# Shaping a minibinder against ribulose-phosphate 3-epimerase

The target is a bacterial ribulose-phosphate 3-epimerase, an enzyme of the pentose phosphate pathway.

Target sequence: MTSTRRLAPLLAPSLLAADFANLQFEIERLAGSAADWLHCDIMDGRFVPNISFGVPVLQAIGRHAKQPLDVHLMIEEPQNYLAAVRNAGATNITVHYEACPHLHRVIQQIKALGCRAGVALNPHTPVWLLEDIAADLDVVCVMSVNPGFGGQAFIPNTLRKVAALKELLVDSGSSALIEVDGGVSRDNAAALVEAGADVLVAGNFVFGSPDPVATLAELRAQLSESEMLEDESEESQHA

The binder is a helical miniprotein of 75 residues.

Starting sequence: GMSPEQRRRAENIRELIEAEAWVLVEMGEFDPKLFRRMARMFIHKFIKDPEAIAYLERELEKLIAEAAAEARRRQ

The site considered here spans three stretches of the target: residues 16 to 22, a loop and helix within residues 44 to 60, and the helical surface around Y81. All structures and binding outcomes here are computational predictions, not measurements.

Each variant is compared with the parent sequence, meaning the best design so far. The first parent is the starting sequence, which cannot be placed on the target with confidence.

## 1. R8A

Replacing arginine with alanine at position 8, in the binder's helix 1, gives a variant that ranks worse. A long, positively charged side chain shrinks to a methyl group. Neither sequence has a reliable placement, so contacts cannot explain the difference, and R8 stays.

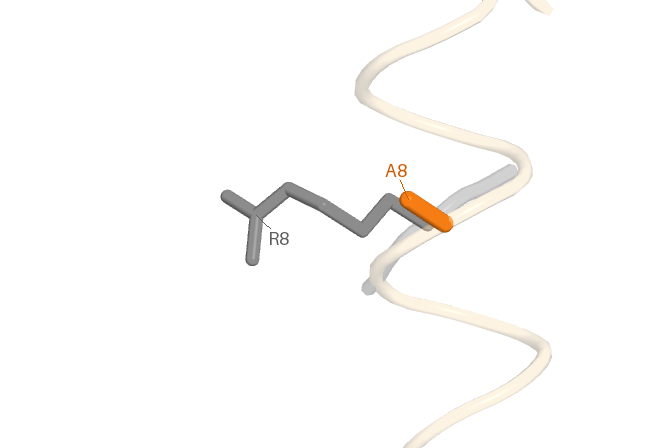
R8A, with the old binder laid onto the new pose, the old side chain gray and the new one orange; target residues, blue in close-ups, are too distant to be drawn. Each close-up shows one of several predicted models, with close polar atoms joined by dashes; a bond that most other predictions lack is treated as absent in the text.

## 2. V23W

With V23W in helix 1, the binder is predicted to bind far better. The valine version has no dependable position on the target, whereas the tryptophan rests against target V55, P56 and Y81. Its broad indole ring probably anchors the binder by spanning nonpolar surfaces that valine is too small to bridge. This variant becomes the parent sequence.

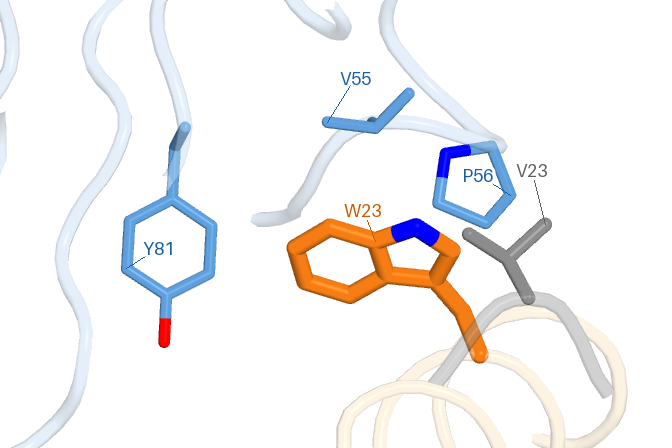
V23W beside target V55, P56 and Y81.

## 3. N12L

The predicted effect of N12L, also in helix 1, is strongly negative. Binder N12 lies against target A21 and forms a hydrogen bond to its backbone. Leucine is similar in size but has no polar group on its side chain, and it only grazes A21. Losing both the bond and the close fit is the likely cost.

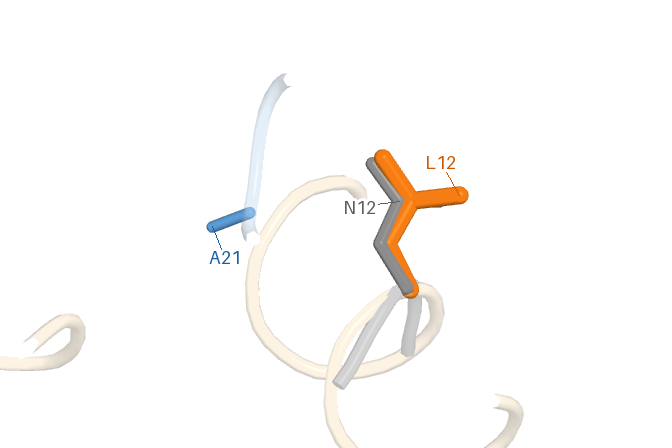
N12L with target A21.

## 4. F46M

The helix 2 replacement F46M is inferior by the score. Phenylalanine and methionine both sit against target D19 and F20. A rigid ring gives way to a flexible chain, but the partners are the same, so the contacts leave the decline unexplained. The parent sequence is unchanged.

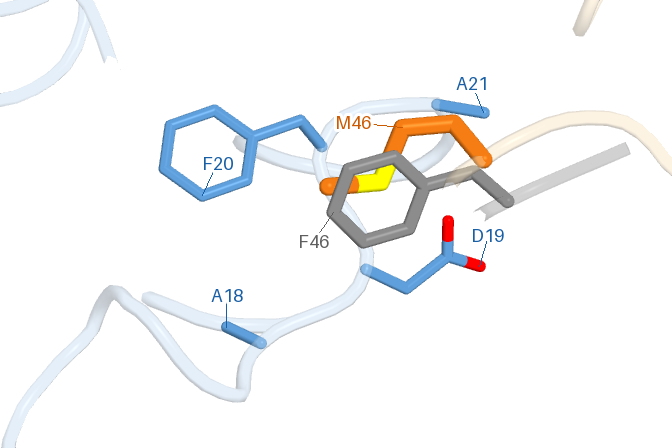
F46M near target A18, D19, F20 and A21.

## 5. R8E, N12D and M38F

This variant combines R8E and N12D in helix 1 with M38F in helix 2, and it ranks far worse. In the parent sequence, R8 brushes target A21 and N22, N12 bonds to the backbone of target A21, and M38 leans on target I51. The variant has no reliable binding position.

Two new acidic side chains may be unwelcome near the loop carrying target D19, and aspartate lacks the hydrogen bond donor of asparagine. With three simultaneous replacements, however, none can be assigned the loss.

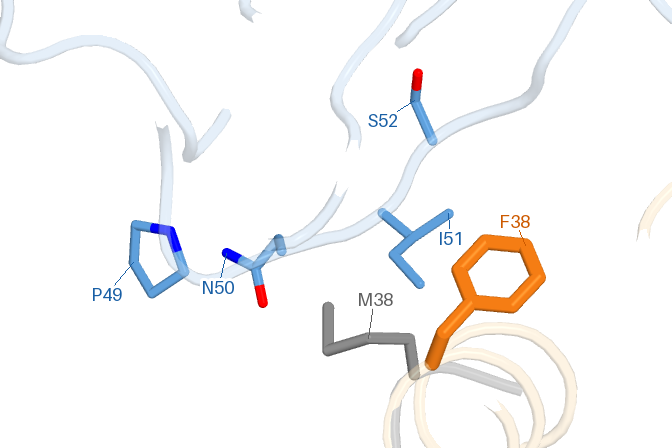
M38F, with the variant laid onto the earlier design's pose, near target P49, N50, I51 and S52.

## 6. N12M

N12M in helix 1 is expected to hurt binding. Methionine keeps the packing against target A21 but gives up the hydrogen bond to its backbone. The penalty is smaller than with leucine, which loses most of the packing too. Together, the two variants suggest that both features of binder N12 matter, and the asparagine is retained.

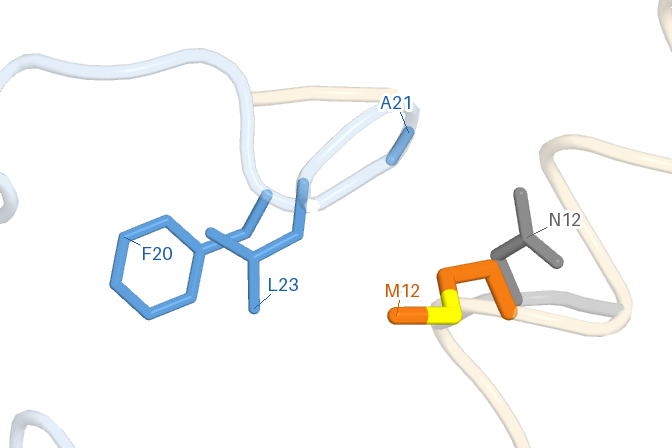
N12M alongside target F20, A21 and L23.

## 7. I13F, L16N and W23I

Made together in helix 1, I13F, L16N and W23I have a strongly negative predicted effect. The parent residues form a nonpolar stripe along the helix: I13 meets target F20 and A21, binder L16 meets target F20 and V57, and W23 covers target V55, P56 and Y81.

The replacements enlarge the first side chain, make the second polar and shrink the third, and the binder can no longer be placed with confidence. Disruption of the stripe is a plausible cause, although the share of each replacement is unknown.

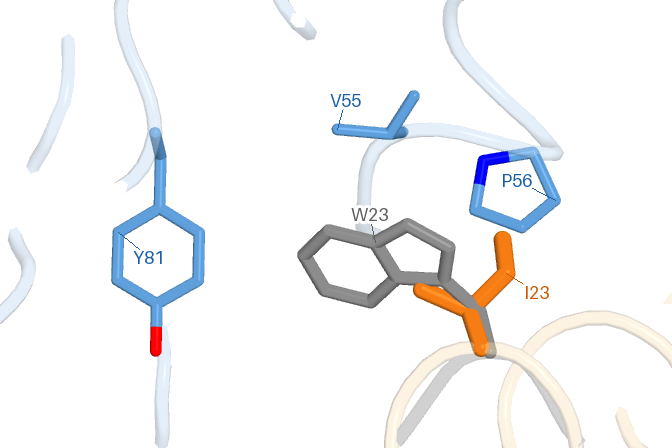
W23I, with the variant superimposed on the earlier design's pose, beside target V55, P56 and Y81.

## 8. M27R

M27R, a turn along helix 1 from W23, ranks better. Methionine simply lies against target Y81. Arginine preserves that contact and adds a hydrogen bond to the backbone of target N80, as suits a side chain with a hydrocarbon stem and a polar tip.

Other binder residues gain as well. E20 now touches target P56 and bonds to the backbone of target V57, while E29 forms a hydrogen bond with target Y81. The improvement may reflect this whole network, and R27 joins the parent sequence.

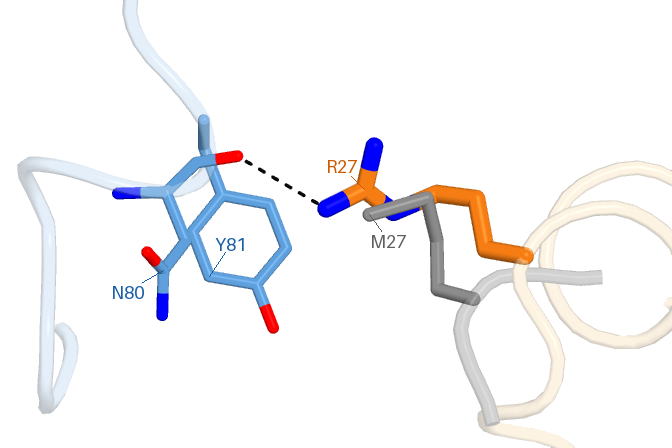
M27R with target N80 and Y81.

## 9. E20Y

A binder carrying E20Y in helix 1 is predicted to bind worse. The glutamate nestles against target G54, P56 and V57 and forms hydrogen bonds to the backbone of G54 and V57. Here a target loop runs into the start of a helix, where exposed backbone NH groups typically welcome a carboxylate.

Tyrosine contacts target F53 and P56 but makes neither bond. Binder I17 and F42 also gain contact with target F53, while binder L16 leaves target V57 and binder K45 loses its bond to the backbone of target L16. The added packing apparently fails to repay these losses.

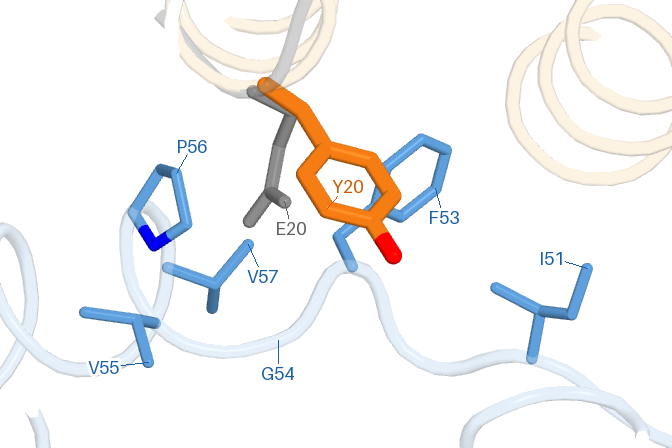
E20Y among target I51, F53, G54, V55, P56 and V57.

## 10. E20K, L34N and A52I

With one replacement in each of helices 1, 2 and 3, the variant E20K, L34N and A52I is far inferior by the score. In the parent sequence, E20 bonds to the target backbone at G54 and V57, L34 rests on target I51, and A52 has no lasting contact. No trustworthy placement emerges for the variant.

Lysine cannot accept hydrogen bonds as glutamate does, and asparagine is a poor partner for an isoleucine. Either could contribute, and an indirect effect of A52I cannot be excluded.

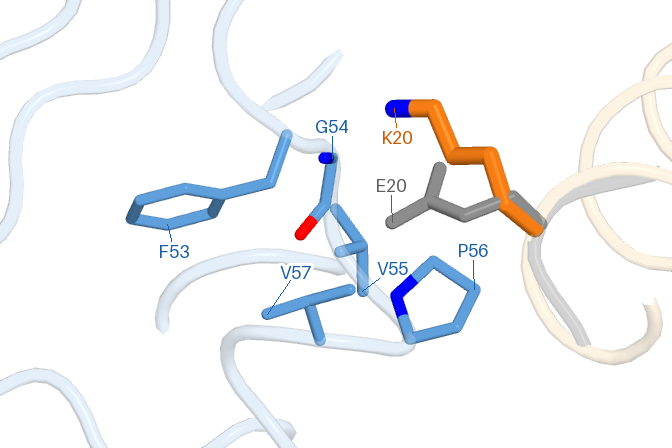
E20K, with the variant overlaid on the earlier design's pose, near target F53, G54, V55, P56 and V57.

## 11. W23R, E29K and M38W

The combination of W23R in helix 1, E29K in the following loop and M38W in helix 2 ranks worse. Before the change, W23 covers target V55, P56 and Y81, E29 touches and bonds to target Y81, and M38 meets target I51.

The variant is modelled in a different pose, with R23 against target G89, K29 just reaching target R63, and W38 against target P68. Because the whole binder moves, these contacts say little about how each replacement would fit the original site. None is carried forward.

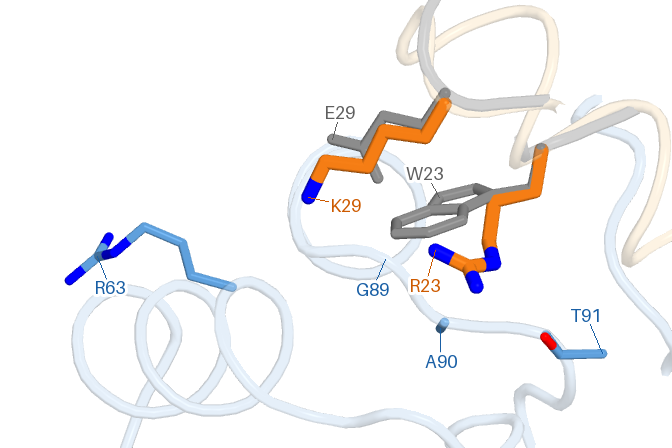
W23R and E29K, with the old binder laid onto the new pose, near target R63, G89, A90 and T91.

## 12. L16F

L16F in the binder's helix 1 is expected to hurt binding severely. The leucine fits against target F20 and V57, but with phenylalanine the binder has no well-defined position. Both side chains are hydrophobic, so size or shape is the likelier problem: the ring may not fit the space that leucine occupies. The parent sequence keeps its leucine.

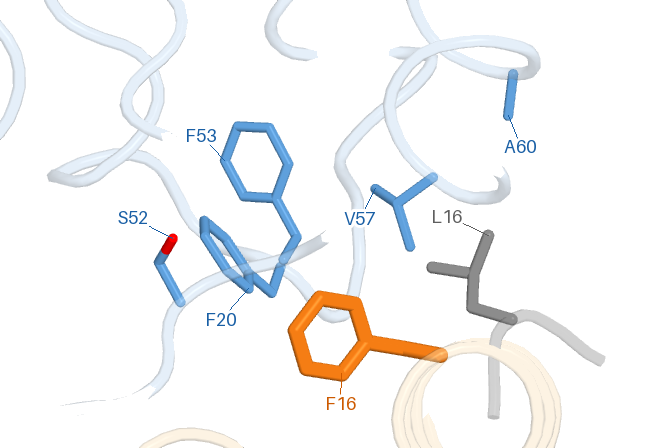
L16F with target F20, S52, F53, V57 and A60.

## 13. E20F

For E20F in helix 1, the predicted effect is negative. Phenylalanine touches only target G54, giving up the glutamate's backbone hydrogen bonds and its packing against target P56 and V57. Binder E29 also stops packing against target Y81, and binder L34 parts from target I51. Tyrosine and phenylalanine both fall short here, which suggests that the carboxylate's bonds are worth more than aromatic surface.

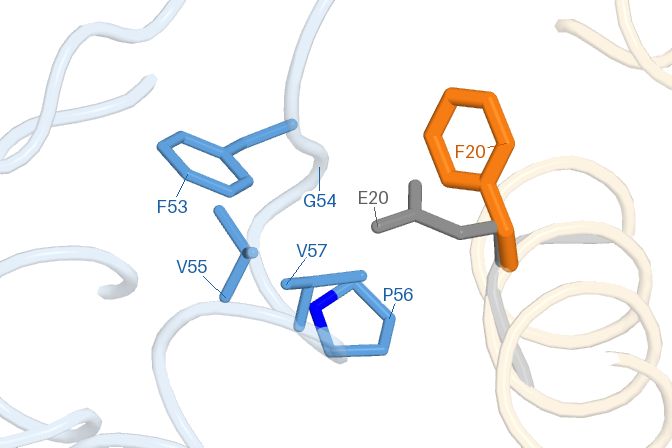
E20F beside target F53, G54, V55, P56 and V57.

## 14. M2I, M38F and F46N

Combining M2I near the binder's N terminus with M38F and F46N in helix 2 gives a variant that is superior by the score. Position 2 has no persistent contact before or after. Where M38 reaches only target I51, F38 extends across I51, S52 and F53. N46 gives up the contact of F46 with target D19, but stays against target F20 and adds a hydrogen bond to its backbone. Binder R37 and M41 also gain contacts, with target I51 and S52 respectively.

Helix 2 thus appears to sit more fully on the target, though no single replacement can be credited. M38F also occurs in variant 5, which ranks far worse, so a combination is a poor guide to its individual members. All three replacements enter the parent sequence.

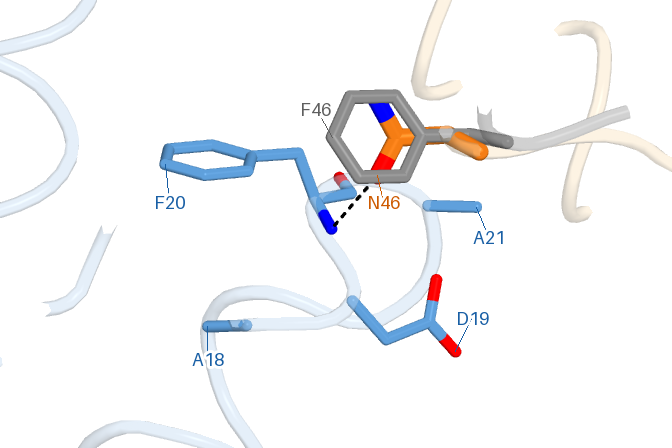
F46N near target A18, D19, F20 and A21.

## 15. K33E

K33E in helix 2 leaves the ranking essentially unchanged. Neither lysine nor glutamate keeps up any contact with the target, which probably explains why reversing the charge matters so little. The replacement is not adopted.

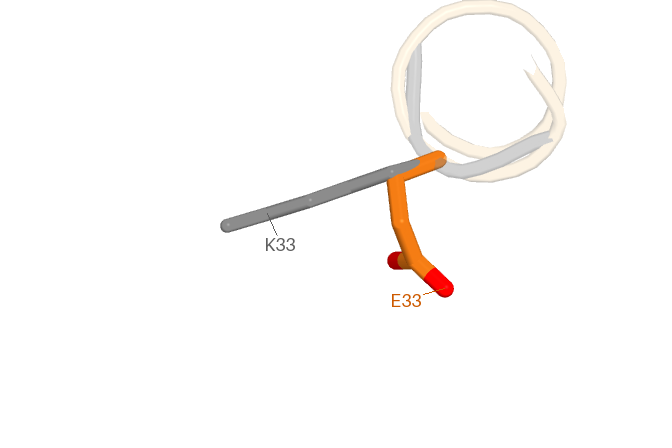
K33E, with no target residue near enough to be drawn.

## The resulting design

The best design is variant 14, which carries M2I, V23W, M27R, M38F and F46N. It ranks far better than the starting sequence, and its interface is predicted with confidence.

Final sequence: GISPEQRRRAENIRELIEAEAWWLVERGEFDPKLFRRFARMFIHKNIKDPEAIAYLERELEKLIAEAAAEARRRQ

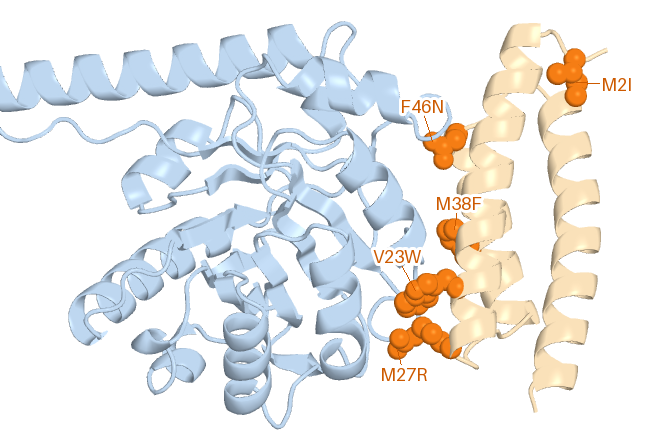
The whole final complex, with the target pale blue, the binder pale orange and the side chains that differ from the start as orange spheres.

## What this target wants from a binder

The predictions favor a nonpolar stripe on helix 1: a large aromatic residue at position 23 against target V55, P56 and Y81, leucine at 16 against target V57, and isoleucine at 13 against target F20 and A21. On helix 2, the best design uses L34, F38 and M41 to cover the target loop from I51 to F53, and F42 to meet target F20, although none of these four is tested alone.

Around this core, the predictions favor polar side chains that reach the target's backbone: asparagine at 12 for A21, glutamate at 20 for G54 and V57, and arginine at 27 for N80. In the final model, binder R37, K45 and N46 follow the same pattern with target P49, L16 and F20 respectively. Binder E29 bonds to target Y81, and binder R9 forms a salt bridge with target D19.

The changes to avoid, by these predictions, are hydrophobic replacements for binder N12, aromatic rings at positions 16 and 20, and combinations that strip the nonpolar face of helix 1. Extra hydrophobic bulk is expected to help where it finds open nonpolar surface, and to hurt where it displaces a hydrogen bond to the target's backbone.